# Tuning a nanobody against a SpoU-type methyltransferase

Target, from a SpoU-type tRNA/rRNA methyltransferase domain-containing protein of Bacilli: MTNHVVLYEPLMPANTGNIARTCAGTDTVLDLIEPLGFSLDDKHMKRAGLDYWDKVKINKHDSLEDFFSYIAS

Starting nanobody: QVQLVESGGGLVQAGGSLRLSCAASGFVEGIDIVAWYRQAPGKEREWVAAIDLITGKLRYADSVKGRFTISRDNAKNTVYLQMNSLKPEDTAVYYCNVFVRIYPDAYLPYWGQGTQVTVSA

Here is the predicted structure of the unmutated complex.
């Protein structure tokens, strides 16, 4: 059983960073549902505390419907 | 933690109707999204319908549009799936899936145990 945390259209990079850090520490997959309210470039990620991003298994989904189809399998 | 009980499954003839219930108990205040899935024998689980309890938005898979309706009863922490015009291909175990808010924009998914729906020709 793989643990998943779902980020639904996140607006705050700091909140995203906090969740990513937790997922990295617990071998938890992060399902990210677009749109995001921030950029994922290296500079914004560093400023927002997204320094553990590369250590988290992240699945990006273009919509909630796409996520529903993905998690069904 | 949240606990889910699906109910309402059973045997019904084609063209008939059933109403499934997903009742939540325990830590229910953060349930923002509820979805129904189904899995027929030998097939992959597929999404059926969803309700966003914050916005009221309803979503349906193409295979059930016009036949299934998802709704809620906030007083009972229960979400319903009304299934009309049932067909043999709707035969499956139906699962409730809820998304519980644990942090702004962040959710944990929880699954019920499933309820069997069998539609005879």
């Amino acid at each position: 059983m793989t643990n998943h945390v779902v980020l639904y259209e996140p607006l705050m990079p700091a909140n995203t960073g906090n969740i990513a850090r937790t997922c990295a520490g617990t071998d938890t997959v992060l399902d990210l549902i677009e749109p995001l309210g921030f950029s994922l470039d290296d500079k914004h990620m560093k400023r927002a505390g997204l320094d553990y991003w590369d250590k988290v298994k992240i699945n990006k989904h273009d919509s909630l419907e796409d996520f529903f189809s993905y998690i069904a399998s | 933690q949240v606990q889910l009980v699906e109910s309402g499954g059973g045997l019904v003839q084609a063209g008939g109707s059933l109403r499934l219930s997903c009742a939540a108990s325990g830590f229910v205040e953060g349930i923002d999204i509820v979805a129904w899935y189904r899995q027929a024998p030998g097939k992959e689980r597929e999404w059926v319908a969803a309700i966003d309890l914050i916005t009221g938005k309803l979503r349906y898979a193409d295979s059930v549009k016009g036949r299934f309706t998802i709704s809620r009863d906030n007083a009972k922490n229960t979400v319903y799936l009304q299934m009309n015009s049932l067909k043999p291909e709707d035969t499956a175990v139906y699962y409730c899936n809820v998304f519980v808010r644990i942090y702004p924009d962040a959710y944990l998914p929880y699954w019920g145990q499933g309820t069997q729906v069998t539609v005879s020709a």

The site comprises a target strand (H4 to Y8), the loop after it, a helix bearing N15, N18 and I19, and another running from L64 to A72. Numbering is sequential along each chain, including the nanobody's.

All structures and binding effects here are computed, and none has been tested experimentally. Each mutant is built on and compared with the incumbent, the best design so far.

## 1. P104E+Y107R+L108V

Problem: In the binder's CDR3, P104 grazes target N15, Y107 pairs backbones with V6 and leans on Y8, and L108 touches V5. Does P104E+Y107R+L108V hold the target more firmly?

Solution: No, far less firmly, by prediction. The model finds no reliable placement, and the blame cannot be divided among the substitutions.

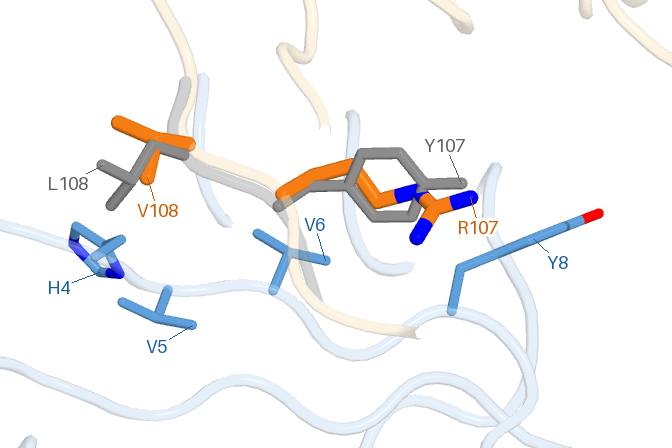
Y107R and L108V near target H4, V5, V6 and Y8, with old side chains gray, new ones orange and the target blue. Dashes in these pictures mark polar contacts in a single prediction; the text follows the consensus of the predictions, so the two can differ.

## 2. L108I

Problem: Binder L108 rests against V5 on the target strand. Is L108I tolerated without loss of affinity?

Solution: Yes, predicted affinity is about unchanged. Isoleucine only brushes target H4 and V5, so close packing here seems optional. The starting design stays.

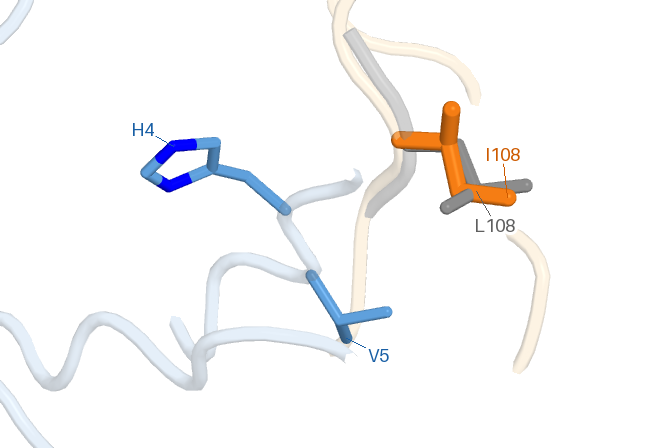
L108I beside target H4 and V5.

## 3. D105M

Problem: In CDR3, D105 pairs backbones with target Y8, touches P10 and hydrogen-bonds to the L11 backbone. How would D105M fare?

Solution: Far worse, the model predicts, with no dependable pose. Methionine probably cannot replace a carboxylate as a partner for the loop's backbone.

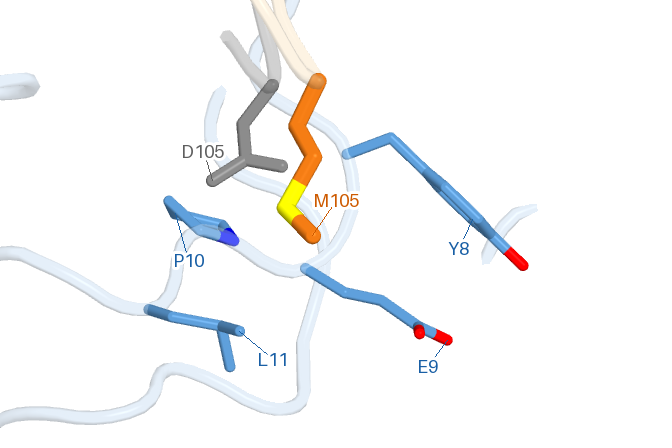
D105M near target Y8 through L11.

## 4. D105V

Problem: The same aspartate reaches target Y8, P10 and L11. Is binding gained or reduced with the compact D105V?

Solution: Predicted binding is greatly reduced, and the placement is again uncertain. Two differently shaped nonpolar residues have failed, which points to the missing polar group.

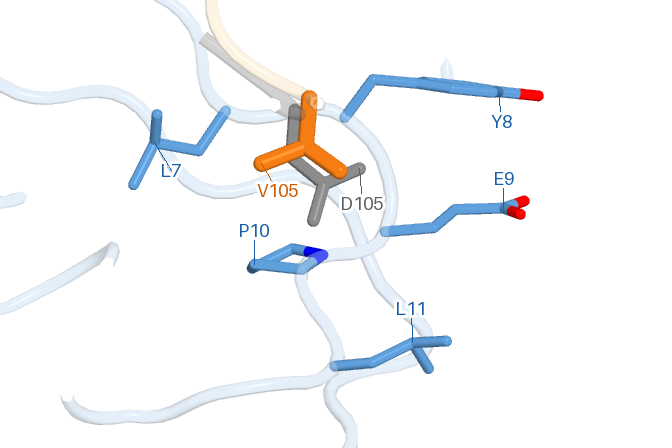
D105V near target L7 through L11.

## 5. D105E

Problem: Suppose our budget covers only improvements. Does D105E, lengthening the acid that meets target L11, qualify?

Solution: It qualifies: predicted binding rises, making this the incumbent. Glutamate keeps aspartate's contacts and adds hydrogen bonds to the target's M12 backbone and to N15. The extra methylene likely brings the carboxylate within reach of more donors. Meanwhile, binder F99 shifts from target F68 to L64.

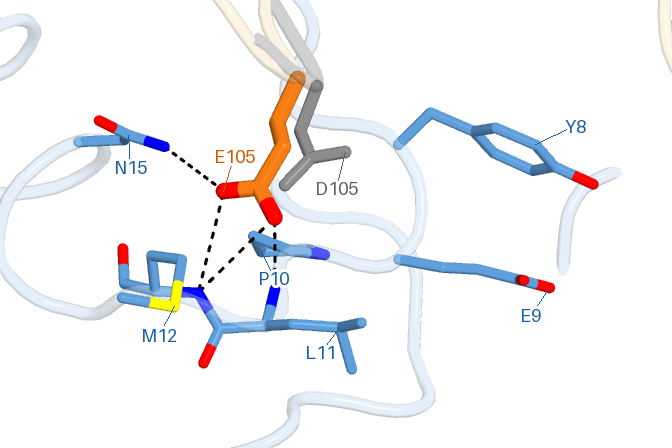
D105E with target Y8 through M12 and N15.

## 6. Y103W

Problem: CDR3's Y103 lies against target N15, N18 and I19, hydrogen-bonding to N18. Does Y103W give a firmer grip than the incumbent?

Solution: No, the predicted grip is much weaker. Tryptophan keeps only target I19, and binder E105 loses its bond to N15. The larger ring, lacking a hydroxyl, appears to fit this partly polar surface poorly.

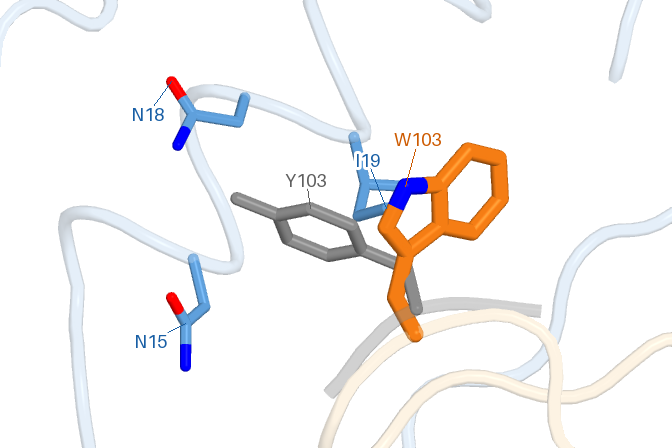
Y103W with target N15, N18 and I19.

## 7. I33E+F99W+Y107F

Problem: I33 in CDR1 and Y107 both touch target Y8, while CDR3's F99 meets L64 and F67. Is I33E+F99W+Y107F tolerated?

Solution: No, much of the predicted affinity is lost, and no trustworthy pose emerges. Charge or bulk on a hydrophobic surface could be responsible, but no substitution is isolated.

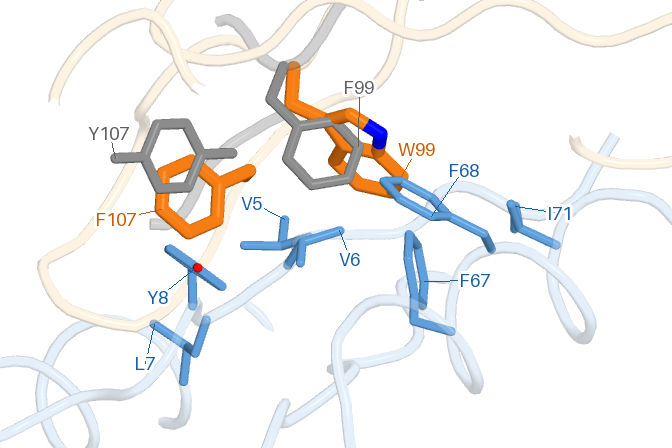
Y107F and F99W laid onto the earlier design's pose, near target V5 through Y8, F67, F68 and I71.

## 8. I33F+F99L+P109I

Problem: Binder I33 touches target Y8, F99 meets L64 and F67, and CDR3's P109 skims H4 and V6. How would I33F+F99L+P109I fare?

Solution: Better, by prediction, and all three carry forward. F33 spans target Y8 and L64, L99 keeps F67, and I109 settles against H4, V6 and I71. Together they plausibly cover the hydrophobic surface between strand and helix more fully, though none can claim the credit alone.

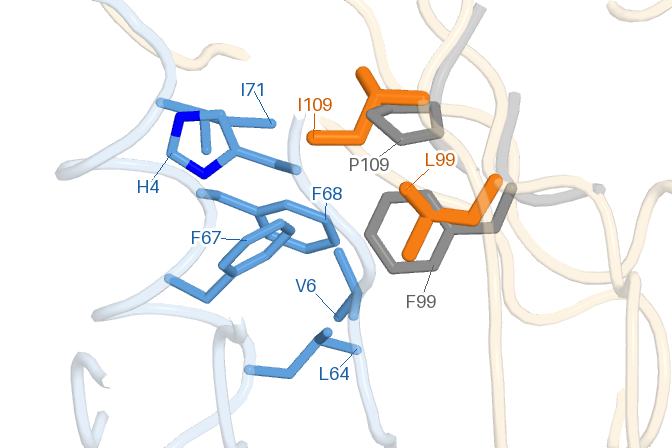
P109I and F99L with target H4, V6, L64, F67, F68 and I71.

## 9. D52E+L99A+Y107Q

Problem: CDR2's D52 grazes target Y8, L99 contacts F67, and Y107 sits against Y8 while pairing with V6. Is binding gained or reduced with D52E+L99A+Y107Q?

Solution: Sharply reduced, in the model. E52 remains peripheral, A99 loses target F67, and Q107 keeps only the backbone bond. Binder E105 also stops pairing with Y8. A few new contacts elsewhere apparently cannot offset these losses.

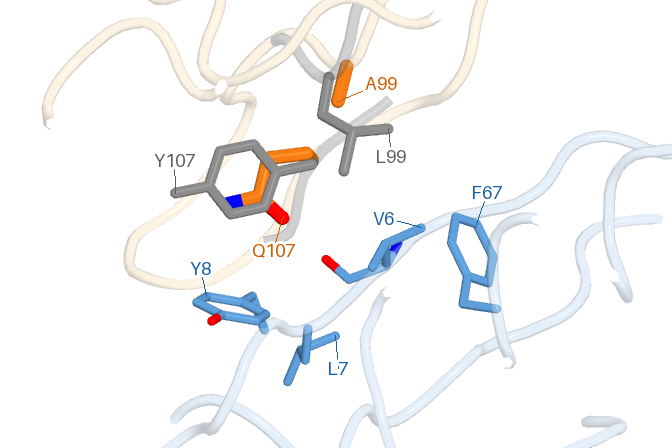
Y107Q and L99A with target V6, L7, Y8 and F67.

## 10. V28T

Problem: V28 in CDR1 has no lasting contact with the target. Does V28T earn a place in an improvements-only budget?

Solution: It doesn't, as predicted binding is flat. Threonine is similar in shape and likewise stays clear of the target. The incumbent keeps V28.

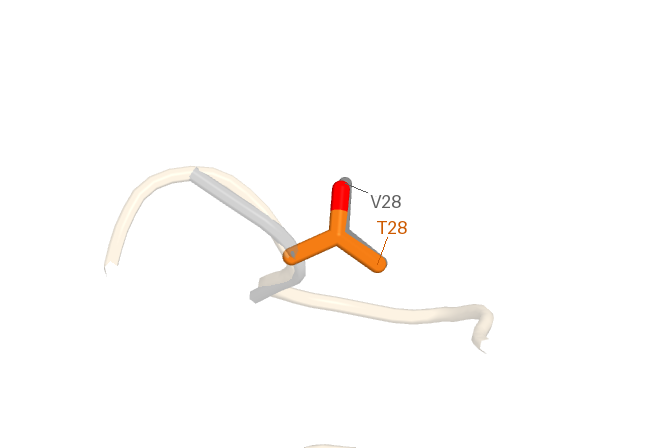
V28T, with no target residue close enough to draw.

## 11. L108I

Problem: Binder L108 still touches target V5, but its neighbor is now I109. Does L108I tighten binding in this setting?

Solution: Yes, binding is predicted to be firmer, and this becomes the incumbent. The contacts don't explain it: I108 merely skims target H4 and V5, and binder Y37 loses its bond to the F68 backbone. The same substitution was neutral earlier, so context evidently matters.

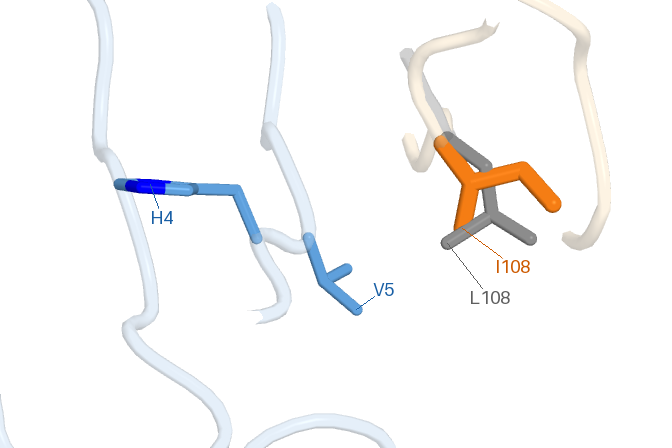
L108I next to target H4 and V5.

## 12. L99I

Problem: Binder L99 rests against F67 on the target helix. Is its isomer, L99I, tolerated?

Solution: No, predicted affinity drops steeply. I99 still touches F67, but binder A35 and Y37 stop packing against target F68, and W47 leaves E65. Y37 regains its backbone bond and I109 reaches F67, without rescuing the result. Branching nearer the backbone may shift how the helix sits.

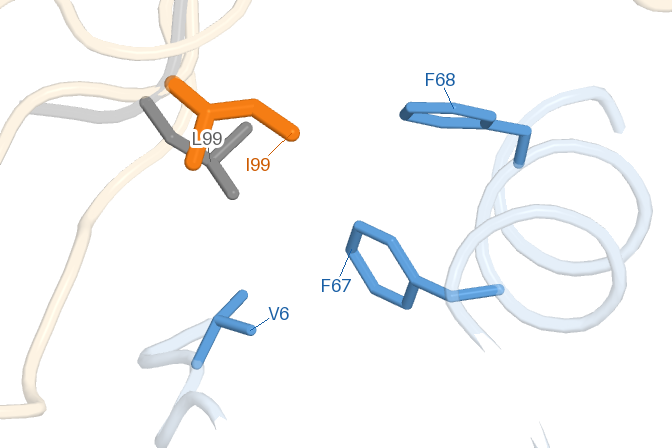
L99I with target V6, F67 and F68.

## 13. R59L

Problem: CDR2's R59 lies against target L64 and forms a salt bridge with E65. How would the binder fare with R59L?

Solution: About on par, by prediction, so R59 stays. Leucine keeps L64 but gives up the salt bridge, while binder Y103 and E105 loosen at target N18 and N15. The charge pair seems dispensable, perhaps because water competes for it.

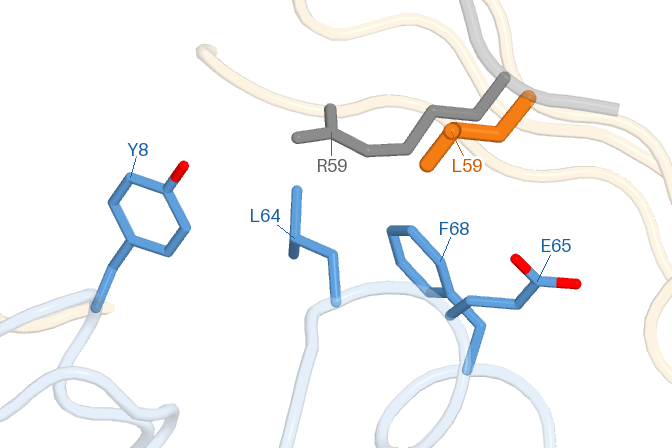
R59L with target Y8, L64, E65 and F68.

## 14. E105Y

Problem: Binder E105 hydrogen-bonds to target N15 and the backbones of Y8, L11 and M12. Is binding gained or reduced with E105Y?

Solution: Predicted binding is reduced. Tyrosine keeps the Y8 pairing and lies against P10 and L11, but the other hydrogen bonds vanish, and binder Y103 leaves target N18. Ring packing seems only a partial replacement for the carboxylate.

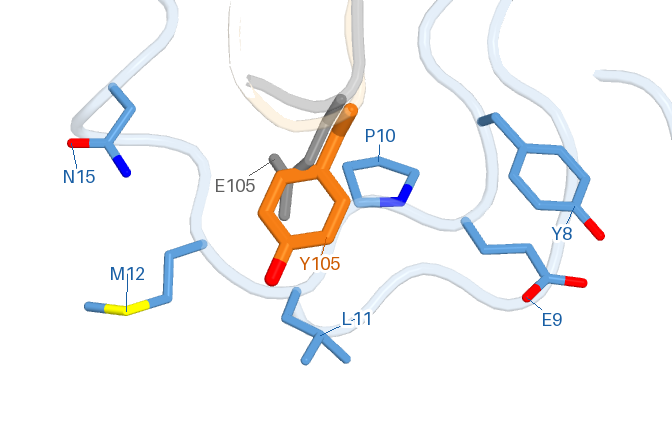
E105Y with target Y8 through M12 and N15.

## 15. P104I

Problem: Binder P104 only brushes target N15. If we pay only for gains, does P104I qualify?

Solution: No, modeled binding is level, and proline stays. I104 touches target M12 and bonds to N15 through its backbone, but binder Y103 loses N18 and I19. The gains and losses may cancel.

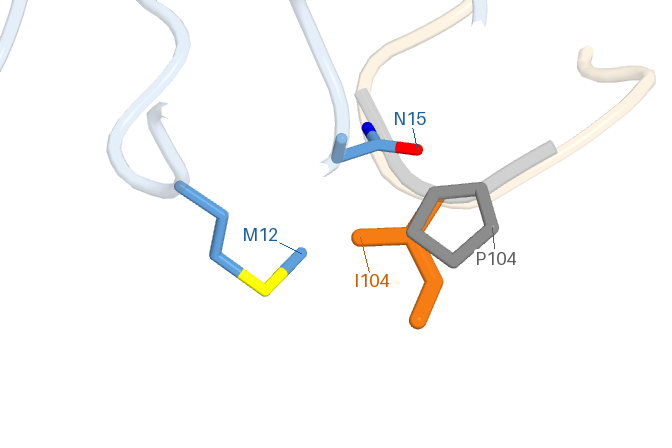
P104I with target M12 and N15.

## 16. F33S

Problem: Binder F33 bridges target Y8 and L64. Does F33S leave the target bound more firmly?

Solution: No, far less firmly in the model. Serine just grazes target F68, binder A35 and Y37 lose their packing against that ring, and L99 leaves F67. The phenylalanine probably supports the whole hydrophobic cluster.

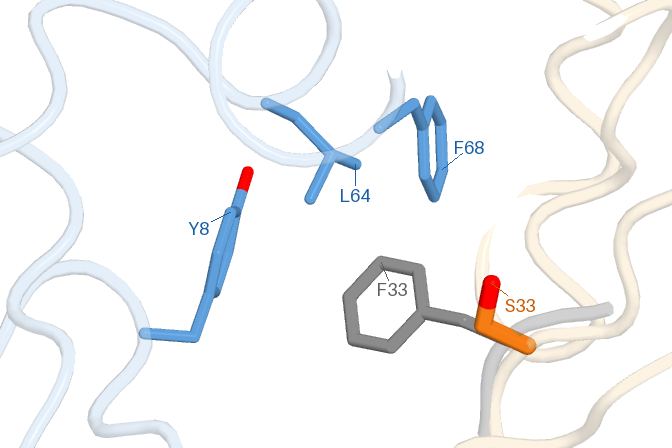
F33S with target Y8, L64 and F68.

## 17. A50P+D52E+Y107K

Problem: In CDR2, A50 touches target F68 and D52 has no stable contact, while CDR3's Y107 engages V6 and Y8. Is A50P+D52E+Y107K tolerated?

Solution: No, the predicted loss is large. P50 keeps F68 and E52 brushes Y8, while K107 holds the V6 pairing but gives up Y8. Binder Y37, R59 and Y103 also shed contacts. The missing ring is a suspect, though proline could also strain CDR2.

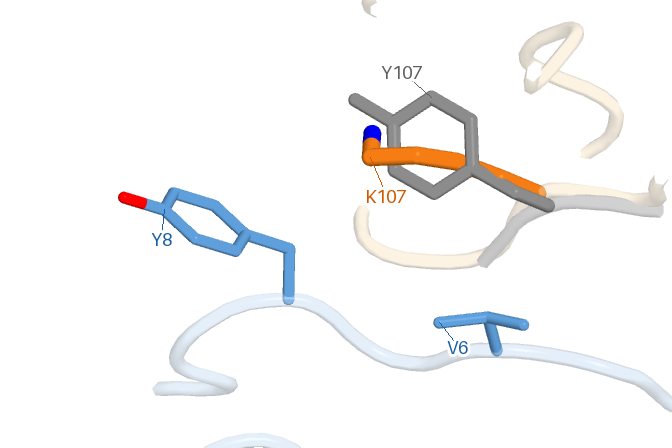
Y107K with target V6 and Y8.

## 18. A35Y

Problem: The small A35 of CDR1 sits against target F68. How would A35Y compare with the incumbent?

Solution: It is predicted to fare worse. Y35 touches F68, but binder Y37 loses that contact and I109 loses target V6. The new ring likely crowds a space that alanine leaves open.

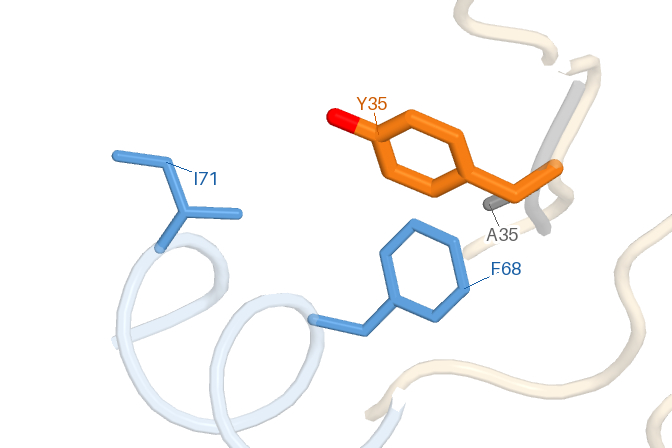
A35Y with target F68 and I71.

## 19. R59L+Y107R+I109L

Problem: Binder R59 engages target L64 and E65, Y107 meets V6 and Y8, and I109 contacts V6 and I71. Is binding gained or reduced with R59L+Y107R+I109L?

Solution: Heavily reduced, by prediction. L59 loses the salt bridge, R107 keeps its backbone bond but loses target Y8, and L109 trades V6 for H4. Because R59L alone was neutral, suspicion falls on the other two or on the combination.

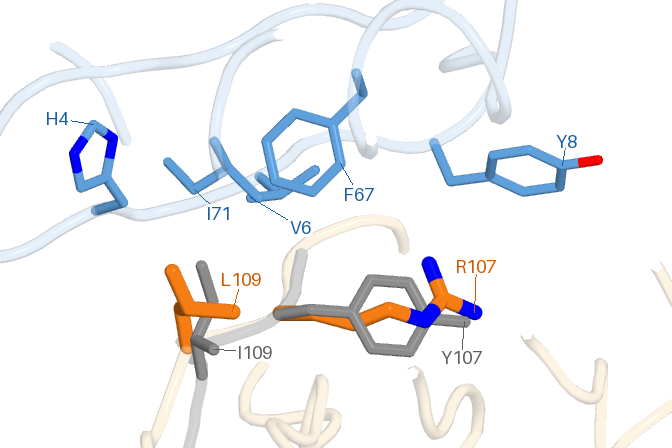
Y107R and I109L with target H4, V6, Y8, F67 and I71.

## What the target wants

The best design is mutant 11, carrying I33F+F99L+D105E+L108I+P109I. It has a confidently modeled interface and is predicted to bind far better than the start.

Final sequence: QVQLVESGGGLVQAGGSLRLSCAASGFVEGIDFVAWYRQAPGKEREWVAAIDLITGKLRYADSVKGRFTISRDNAKNTVYLQMNSLKPEDTAVYYCNVLVRIYPEAYIIYWGQGTQVTVSA

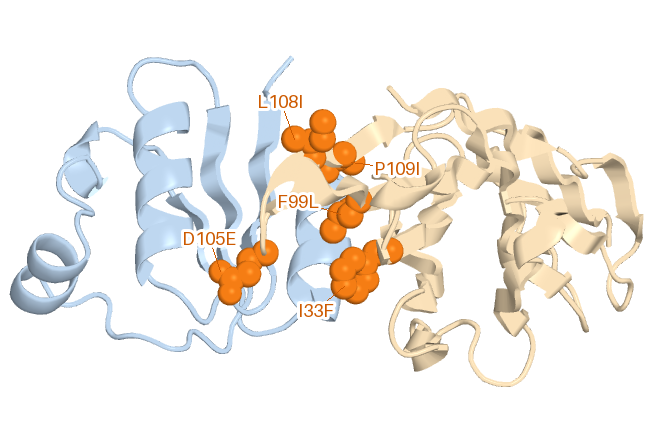
The final complex, with the target pale blue, the binder pale orange and side chains that differ from the start as orange spheres.

Along the target strand and loop, the predictions favor a CDR3 that pairs backbones with V6 and Y8 and offers an acid at binder position 105. Glutamate does best, reaching target L11, M12 and N15. Tyrosine is preferred over tryptophan at binder 103. Tyrosine also looks worth keeping at 107, although its replacements all came with other substitutions.

Around target L64, F67, F68 and I71, the predictions favor closely fitted hydrophobic side chains: the binder's aromatic F33, small A35 and L99, with I109 alongside and framework Y37 and W47 against F68. Isoleucine at 108 helps in this setting for unclear reasons, while binder positions 28, 59 and 104 each accept the lone substitution tried.

The models argue against removing the acid at 105, shrinking 33 to serine, enlarging 35 or 103, and exchanging leucine for isoleucine at 99.